Interviewer: A lone tryptophan sits among the tyrosines and small hydrophobic residues of this site, on an ABC transporter substrate binding protein from Bradyrhizobium japonicum.

The target sequence is: MALLVNPYNPYDGERQASELLPSAQKLGLVIKAFEAKHPEQLQPVIEQIAAEKFDAIIITQNAMFYNERKRLAQLGRAYRIATMAPADLFLDAGAVMSYGPVWSAMFRNAARYVDKILKGANPAELPVQQPTQFRFVINLKAAKAIDLEIPPIVVSRADEVME

The starting design, a 70-residue minibinder, is: SEEERYLYVQPGDILEVLKDAKLIESTPDYDTFRKITPNNFEAVVTVFYNGQPRSDDTLVLVRLIVKPAN

Modelled complex:
């Protein structure tokens, strides 16, 4: 499996890779990281992933990947590479599946957290909540477009299935 | 002591929050703001654009560093 990372923001790339690699090794999966720092690098990186015969990409959490989610989905389809995204917003853009927190509430809450701090709230007294709701969503239309059959047991475990 | 947080936000939301903070560094890839809070903390906020448009339809990474002011 290919892991798409952006090393320009070290929090996004290296931290996510270090969290994923132990689980992948337990499952016997080969994971190779591929770096993209800017939007113009996405096409050549996806071409390299395809040339190395990877058939799946894990897209890590990164603002640039989120902003380019439509382009990433189009590239994944063009090269017949299954895309696993960090948020369900990628599925509307055509990603094959997603697993991750519900991001829309997190964005608004994050800005409010910063606002409270700047207005004098004590950081020690504000709860910093990690997401408690993770959703697994499958886009069967996107899977069919690349001739990918998802096992029925896997489909049955999704919190949402898009057609 | 010092706290560091990474947060994903929409640019319009965070720039409104930062309107009264002092811009201390600006590059095409990021802006850094500073404010001394009413409870005497130094807050340093970096907004990473990575060359992307600064529009409400995008997402940016923010690094918040908070420590007691001197």
């Amino acid at each position: 499996m290919a892991l798409l990372v952006n090393p320009y923001n070290p929090y996004d790339g290296e931290r996510q890779a270090s969290e994923l690699l132990p689980s992948a090794q337990k499952l016997g999966l080969v994971i190779k990281a591929f770096e993209a720092k800017h939007p113009e690098q996405l096409q050549p990186v996806i071409e390299q992933i395809a040339a190395e015969k990877f058939d799946a990409i894990i897209i890590t959490q990164n603002a640039m990947f989120y902003n380019e989610r439509k382009r990433l989905a189009q590239l994944g389809r063009a090269y017949r590479i299954a895309t696993m995204a960090p948020a369900d917003l990628f599925l509307d853009a055509g990603a094959v599946m997603s697993y991750g927190p519900v991001w829309s509430a997190m964005f608004r809450n994050a800005a409010r957290y910063v606002d409270k701090i700047l207005k004098g709230a004590n950081p020690a007294e504000l709860p910093v909540q990690q997401p408690t709701q993770f959703r697994f969503v499958i886009n069967l239309k996107a899977a069919k477009a690349i001739d990918l059959e998802i096992p029925p047991i896997v489909v049955s475990r999704a919190d949402e299935v898009m057609e | 002591s010092e706290e560091e947080r990474y947060l994903y936000v929409q640019p319009g939301d965070i720039l409104e929050v930062l309107k009264d903070a002092k811009l201390i560094e600006s590059t095409p890839d990021y802006d850094t703001f500073r404010k001394i809070t009413p409870n005497n903390f130094e807050a340093v906020v970096t907004v990473f654009y990575n060359g992307q448009p600064r529009s409400d339809d995008t997402l940016v990474l923010v690094r918040l560093i908070v420590k007691p002011a001197n």

How should we read the comparisons?

Designer: The structures and the direction of each binding change are computed, with no measurement to confirm them.

Interviewer: What happens with the binder replacements R5E, F48Y and Q52E?

Designer: Predicted binding is about the same, so the starting design stays. In the first strand, E5 keeps the arginine's contact with target Y113 and adds a hydrogen bond, while position 48 remains peripheral. In a loop, E52 trades target M64 and a hydrogen bond to N67 for contact with P39, near the like-charged E68. Gains and losses may cancel.

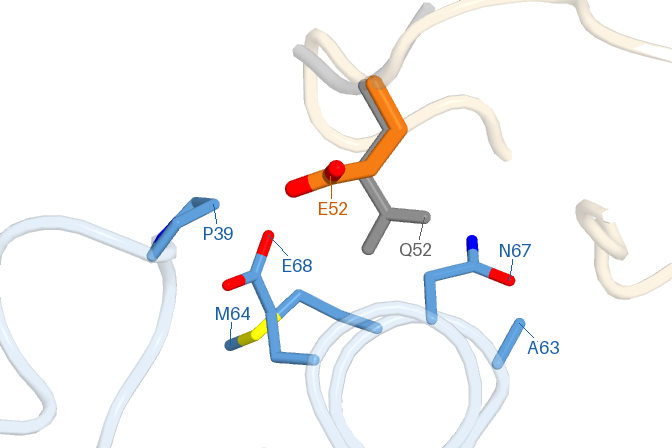
Q52E near target M64, N67 and E68, with the old side chain gray, the new one orange and target residues blue. The close-ups each come from a single predicted structure, whose polar contacts are dashed; the text follows the consensus of the predictions, so the two can differ.

Interviewer: How about V17Y, T37Y and L64W?

Designer: That variant is predicted to bind far worse, and has no reliable placement. The original residues lie along a target helix: binder V17 against V114 and D115, binder T37 against L118, and binder L64 against Y113. Large aromatic rings may not fit in all these places.

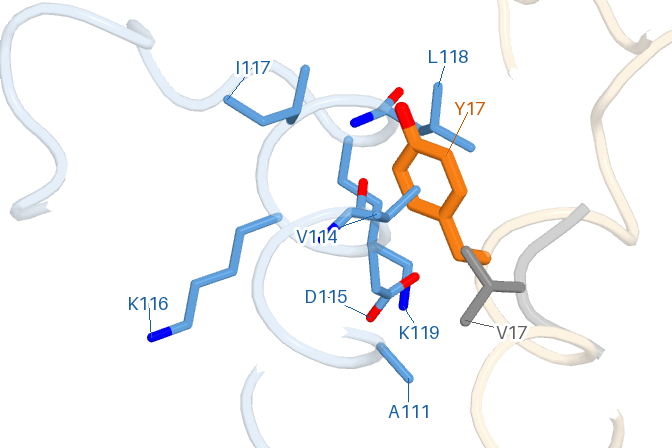
V17Y, laid onto the earlier design's pose, near target V114, D115 and L118.

Interviewer: And R5S, F41L and F48S?

Designer: The calculation is essentially indifferent. Binder S5 and L41 only graze target Y113 and P123, where their predecessors rested, and S48 loses an already faint contact. Binder D29 also loses its hydrogen bond to target Y8. The contacts don't explain why this costs so little.

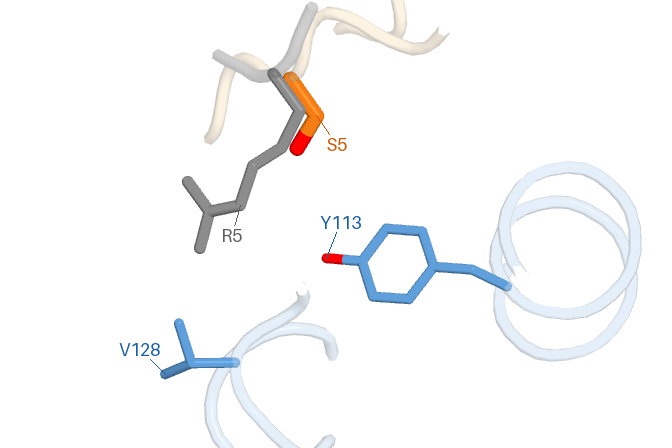
R5S beside target Y113 and V128.

Interviewer: What do V45A and L59F do?

Designer: They are predicted to bind better, and both carry forward. In the fifth strand, F59 keeps the leucine's contacts with target Y66 and F107 and its backbone hydrogen bond to N67, while exchanging W103 for L89. A ring plausibly suits this aromatic patch. Binder A45 gives up a light touch on target V114, and this variant can't separate the two effects.

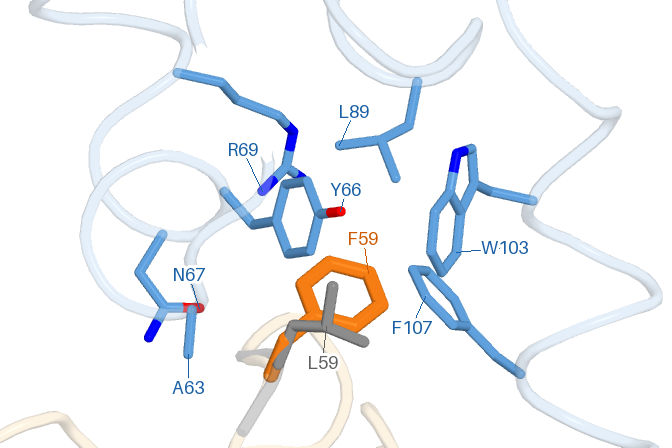
L59F among target Y66, L89, W103 and F107.

Interviewer: From there, what about R5H with F59L?

Designer: The calculation disfavors the pair. Binder H5 preserves the packing and hydrogen bond that R5 now makes with target Y113. Binder L59 shifts back from target L89 to W103, and binder Y8 loses target Y66. That suggests the missing phenylalanine matters more.

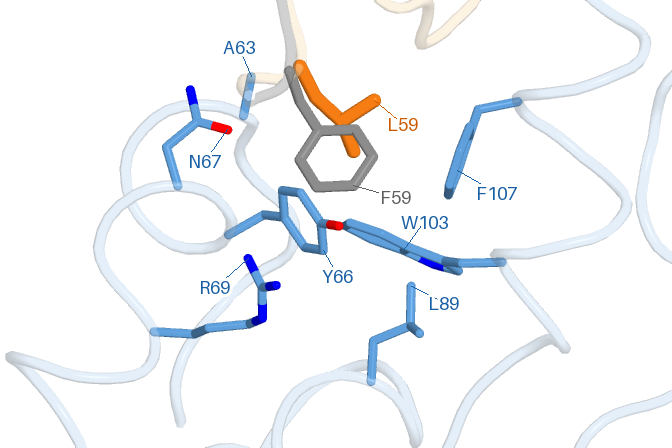
F59L among target Y66, L89, W103 and F107.

Interviewer: What about T37H, F59N and L64I?

Designer: Predicted binding is far worse, with no dependable pose. Beforehand, binder T37 meets target L118, binder L64 meets target I117, and binder F59 occupies the aromatic patch. A polar asparagine seems a poor match there, though the other replacements may contribute.

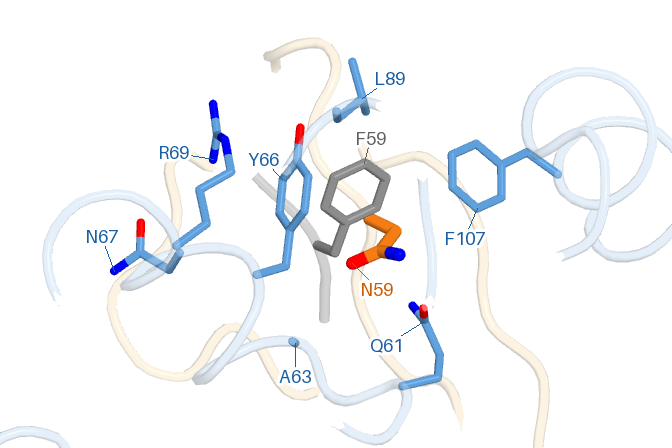
F59N near target Y66, L89 and F107.

Interviewer: And K35V with F59T?

Designer: This variant is predicted to bind worse, and its position on the target is uncertain. Both side chains become short and branched. Valine may not reach target L118 as binder K35 does, and threonine probably covers less of target Y66, L89 and F107.

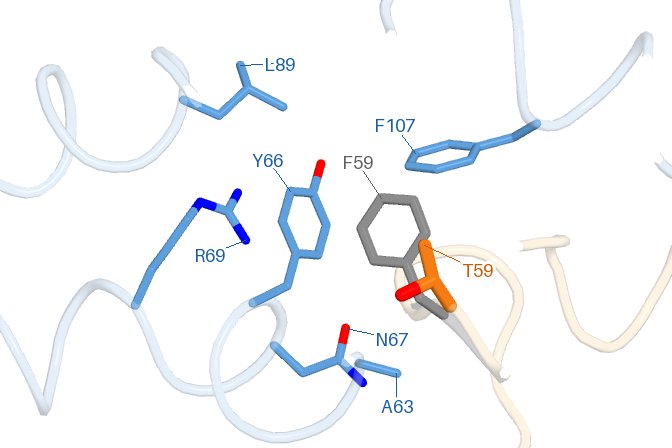
F59T near target Y66, L89 and F107.

Interviewer: How do P11R, A21S and Q52E fare?

Designer: The calculation favors them, and all three join the best design so far. Binder position 11 still has no stable contact, and S21 newly brushes target L118. Binder E52 exchanges a hydrogen bond to target N67 for packing against M64, despite nearby E68. Elsewhere, binder D29 regains its hydrogen bond to target Y8, and binder F59 reaches target W103. The cause is unclear, especially as Q52E also appears in a neutral variant.

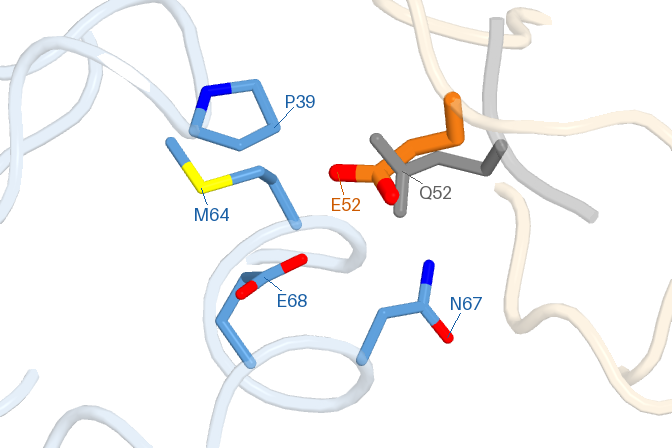
Q52E near target P39, M64, N67 and E68.

Interviewer: What comes of L7M and A45V?

Designer: The pair is predicted to bind better, and both are kept. In the first strand, M7 retains target A110 and trades Y113 for V114, which the restored binder V45 also touches lightly. Flexible methionine may fit this helix face more closely, but either replacement could supply the gain.

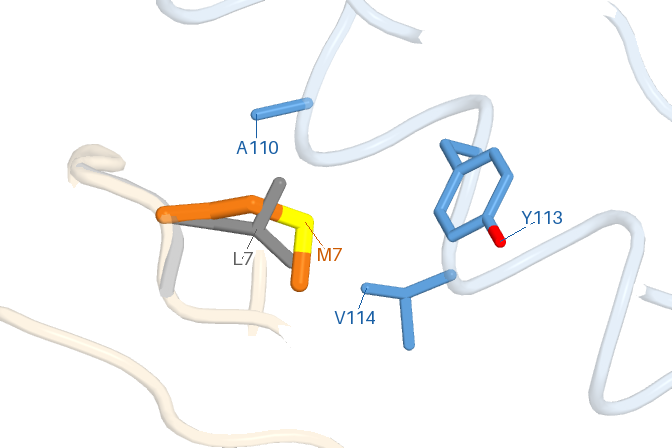
L7M beside target A110, Y113 and V114.

Interviewer: What about Y8K with A43L?

Designer: They are strongly disfavored by the calculation, and no convincing pose emerges. Binder Y8, in the first strand, nestles among target Y11, N62, A63, Y66 and F107, with hydrogen bonds to D12 and the Q61 backbone. Lysine could pair with the aspartate but probably can't substitute for the ring. Leucine at binder position 43 might also crowd target L118, which the alanine just reaches.

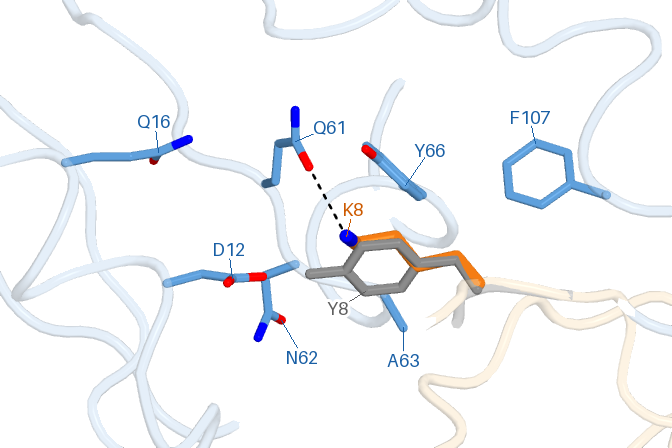
Y8K near target D12, Q61, Y66 and F107.

Interviewer: And the consecutive replacements T37Y, P38D and N39L?

Designer: Binding is predicted to be far worse, without a trustworthy placement. The original stretch follows the end of a target helix, touching L118, K119 and G120, with binder N39 hydrogen bonding to the G120 backbone. Added bulk, lost proline rigidity and a missing polar side chain could each spoil that fit.

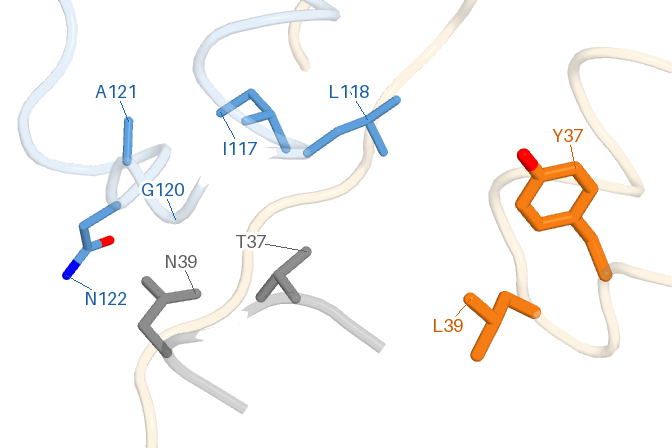
T37Y and N39L, laid onto the earlier design's pose, near target L118, G120 and N122.

Interviewer: What happens with R5W and D13W?

Designer: The variant is predicted to bind worse. Binder W5 lies against target Y113 and P123 but lacks the arginine's hydrogen bond, while binder L64 and F41 lose their respective contacts with those residues. The tryptophan may be displacing its neighbors. Binder W13, like the aspartate, only skims target A111.

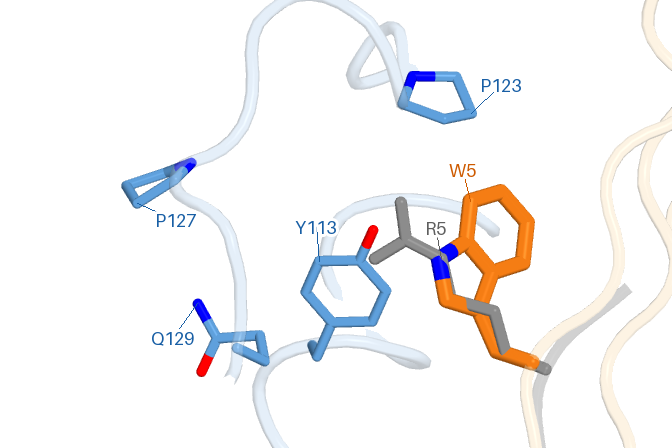
R5W near target Y113 and P123.

Interviewer: How about S21K and T37V?

Designer: The calculation disfavors them. Binder K21 makes fuller contact with target L118 than serine does, and V37 keeps the threonine's contact there. However, binder P38, N39 and F41 lose their packing against target K119, G120 and P123, respectively. Either replacement may be nudging that loop away.

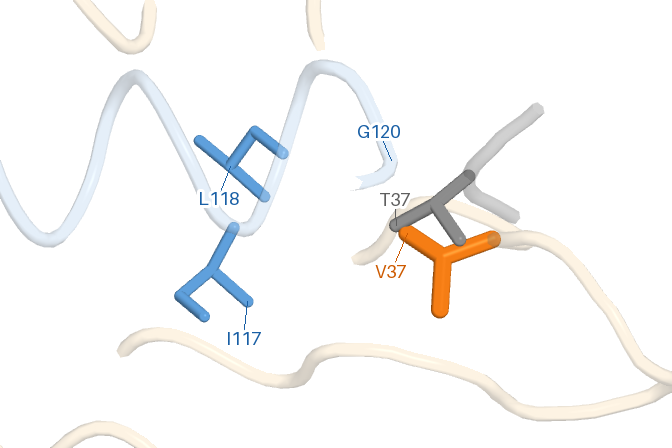
T37V beside target I117, L118 and G120.

Interviewer: What do Y8R and F59Q give?

Designer: A variant predicted to bind far worse. Binder R8 only grazes the target, losing the tyrosine's hydrogen bonds to D12 and Q61. Binder Q59 keeps target Y66, F107 and the backbone bond to N67, but loses W103. New hydrogen bonds from binder Q10 and D57 to target Y66 apparently can't make up for both rings.

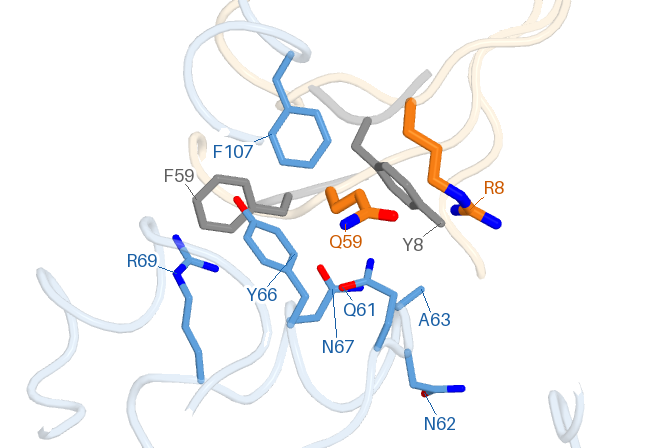
Y8R and F59Q near target Q61, A63, Y66 and F107.

Interviewer: And E3V, V9A and F59L?

Designer: Together they are predicted to bind worse. Binder position 3 still meets target P123, but A9 scarcely reaches target A110, where valine covers both A110 and A111. Binder L59 keeps its aromatic neighbors, yet binder Y8 again loses target Y66. The smaller side chains at 9 and 59 may leave the interface underfilled.

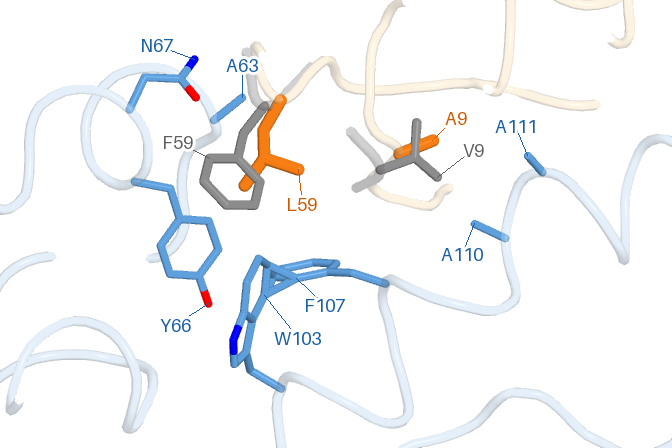
F59L and V9A near target Y66, F107, A110 and A111.

Interviewer: What about D13Y with F59L?

Designer: That combination is disfavored by the calculation. In the binder's helix, Y13 trades a faint touch on target A111 for packing against R108. Binder L59 keeps its backbone hydrogen bond but stops packing against target W103 and N67. Every return to leucine is disfavored, which supports phenylalanine here, although that replacement never occurs alone.

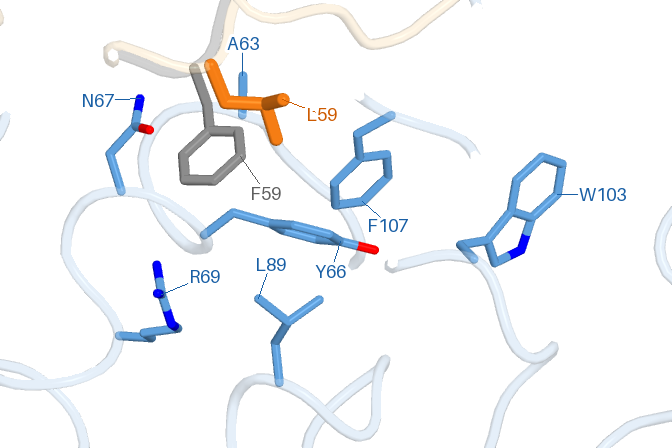
F59L near target Y66, N67, W103 and F107.

Interviewer: How do I14D and L61A fare?

Designer: Far worse in predicted binding, with no settled pose. Binder I14 normally rests on target V114, and binder L61 on target Y11. Aspartate would put a charge against a hydrophobic surface, and alanine would cover less of the tyrosine, so both are plausible causes.

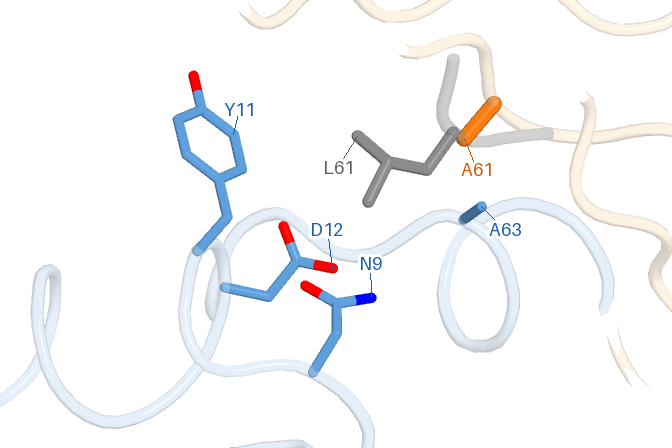
L61A, laid onto the earlier design's pose, near target N9, Y11 and D12.

Interviewer: What about D29L and K35W?

Designer: The calculation strongly disfavors them and can't place the variant reliably. Binder D29, in a loop, hydrogen bonds to target Y8, while binder K35, in the third strand, lies against target L118 and bonds to its backbone. Leucine's side chain can't hydrogen bond, and tryptophan may be too bulky to stand in for lysine.

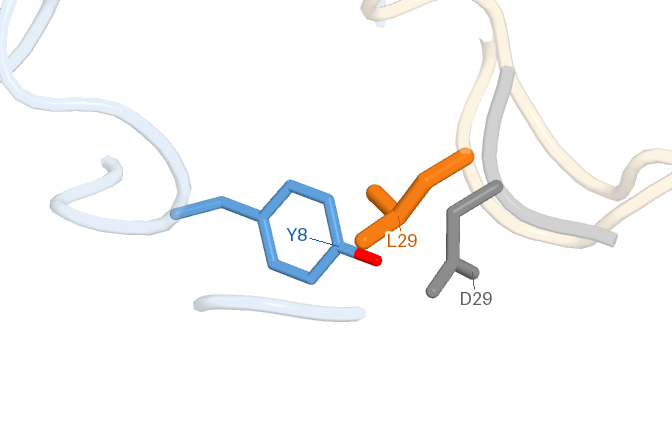
D29L, laid onto the earlier design's pose, beside target Y8.

Interviewer: And E3Q with Y8V?

Designer: This variant is predicted to bind worse. Binder V8 keeps target A63, Y66 and F107 but loses Y11, N62 and the hydrogen bonds to D12 and Q61. Binder Q3 sits more loosely against target P123. The retained hydrophobic packing may explain why the decline is smaller than with lysine or arginine at position 8, though the accompanying replacements differ.

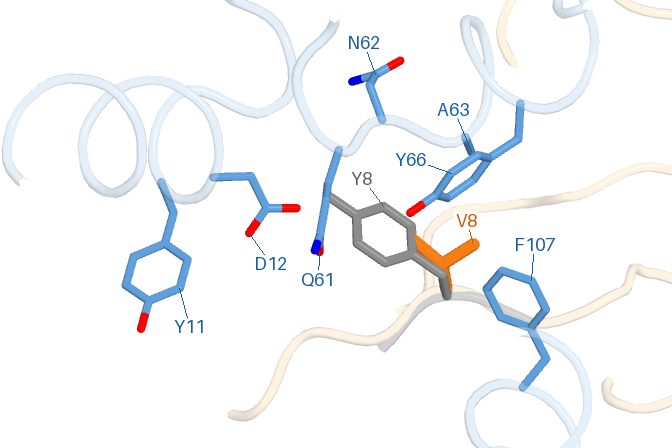
Y8V among target D12, Q61, A63, Y66 and F107.

Interviewer: Which design is best overall?

Designer: The one carrying L7M, P11R, A21S, Q52E and L59F, with position 45 back at valine. It is predicted to bind far better than the start, with a confidently modelled interface.

Its sequence is: SEEERYMYVQRGDILEVLKDSKLIESTPDYDTFRKITPNNFEAVVTVFYNGEPRSDDTFVLVRLIVKPAN

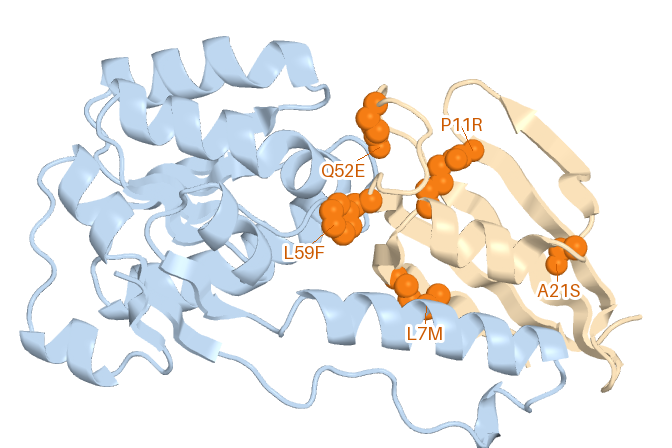
The whole final complex, with the target pale blue, the binder pale orange and side chains that differ from the start as orange spheres.

Interviewer: So what does this target want from a binder?

Designer: The predictions favor two aromatic anchors: a tyrosine at binder position 8 that hydrogen bonds to target D12 and the Q61 backbone, and a phenylalanine at 59 against target Y66, W103 and F107. Along the target helix from A110 to L118, they favor moderately sized hydrophobic side chains, as in binder M7, V9, I14, V17 and L64, while binder L61 covers target Y11. At the edges, they favor keeping the hydrogen bonds of binder D29, K35 and N39, with T37 and P38 fitting around the helix end.

Because the replacements come in groups, these preferences are inferences. Binder positions 5, 41 and 48 tolerate some change. The predictions argue against shrinking the anchors or exchanging them for charged or small polar residues, putting a charge against target V114, and crowding the helix around target L118 with large rings.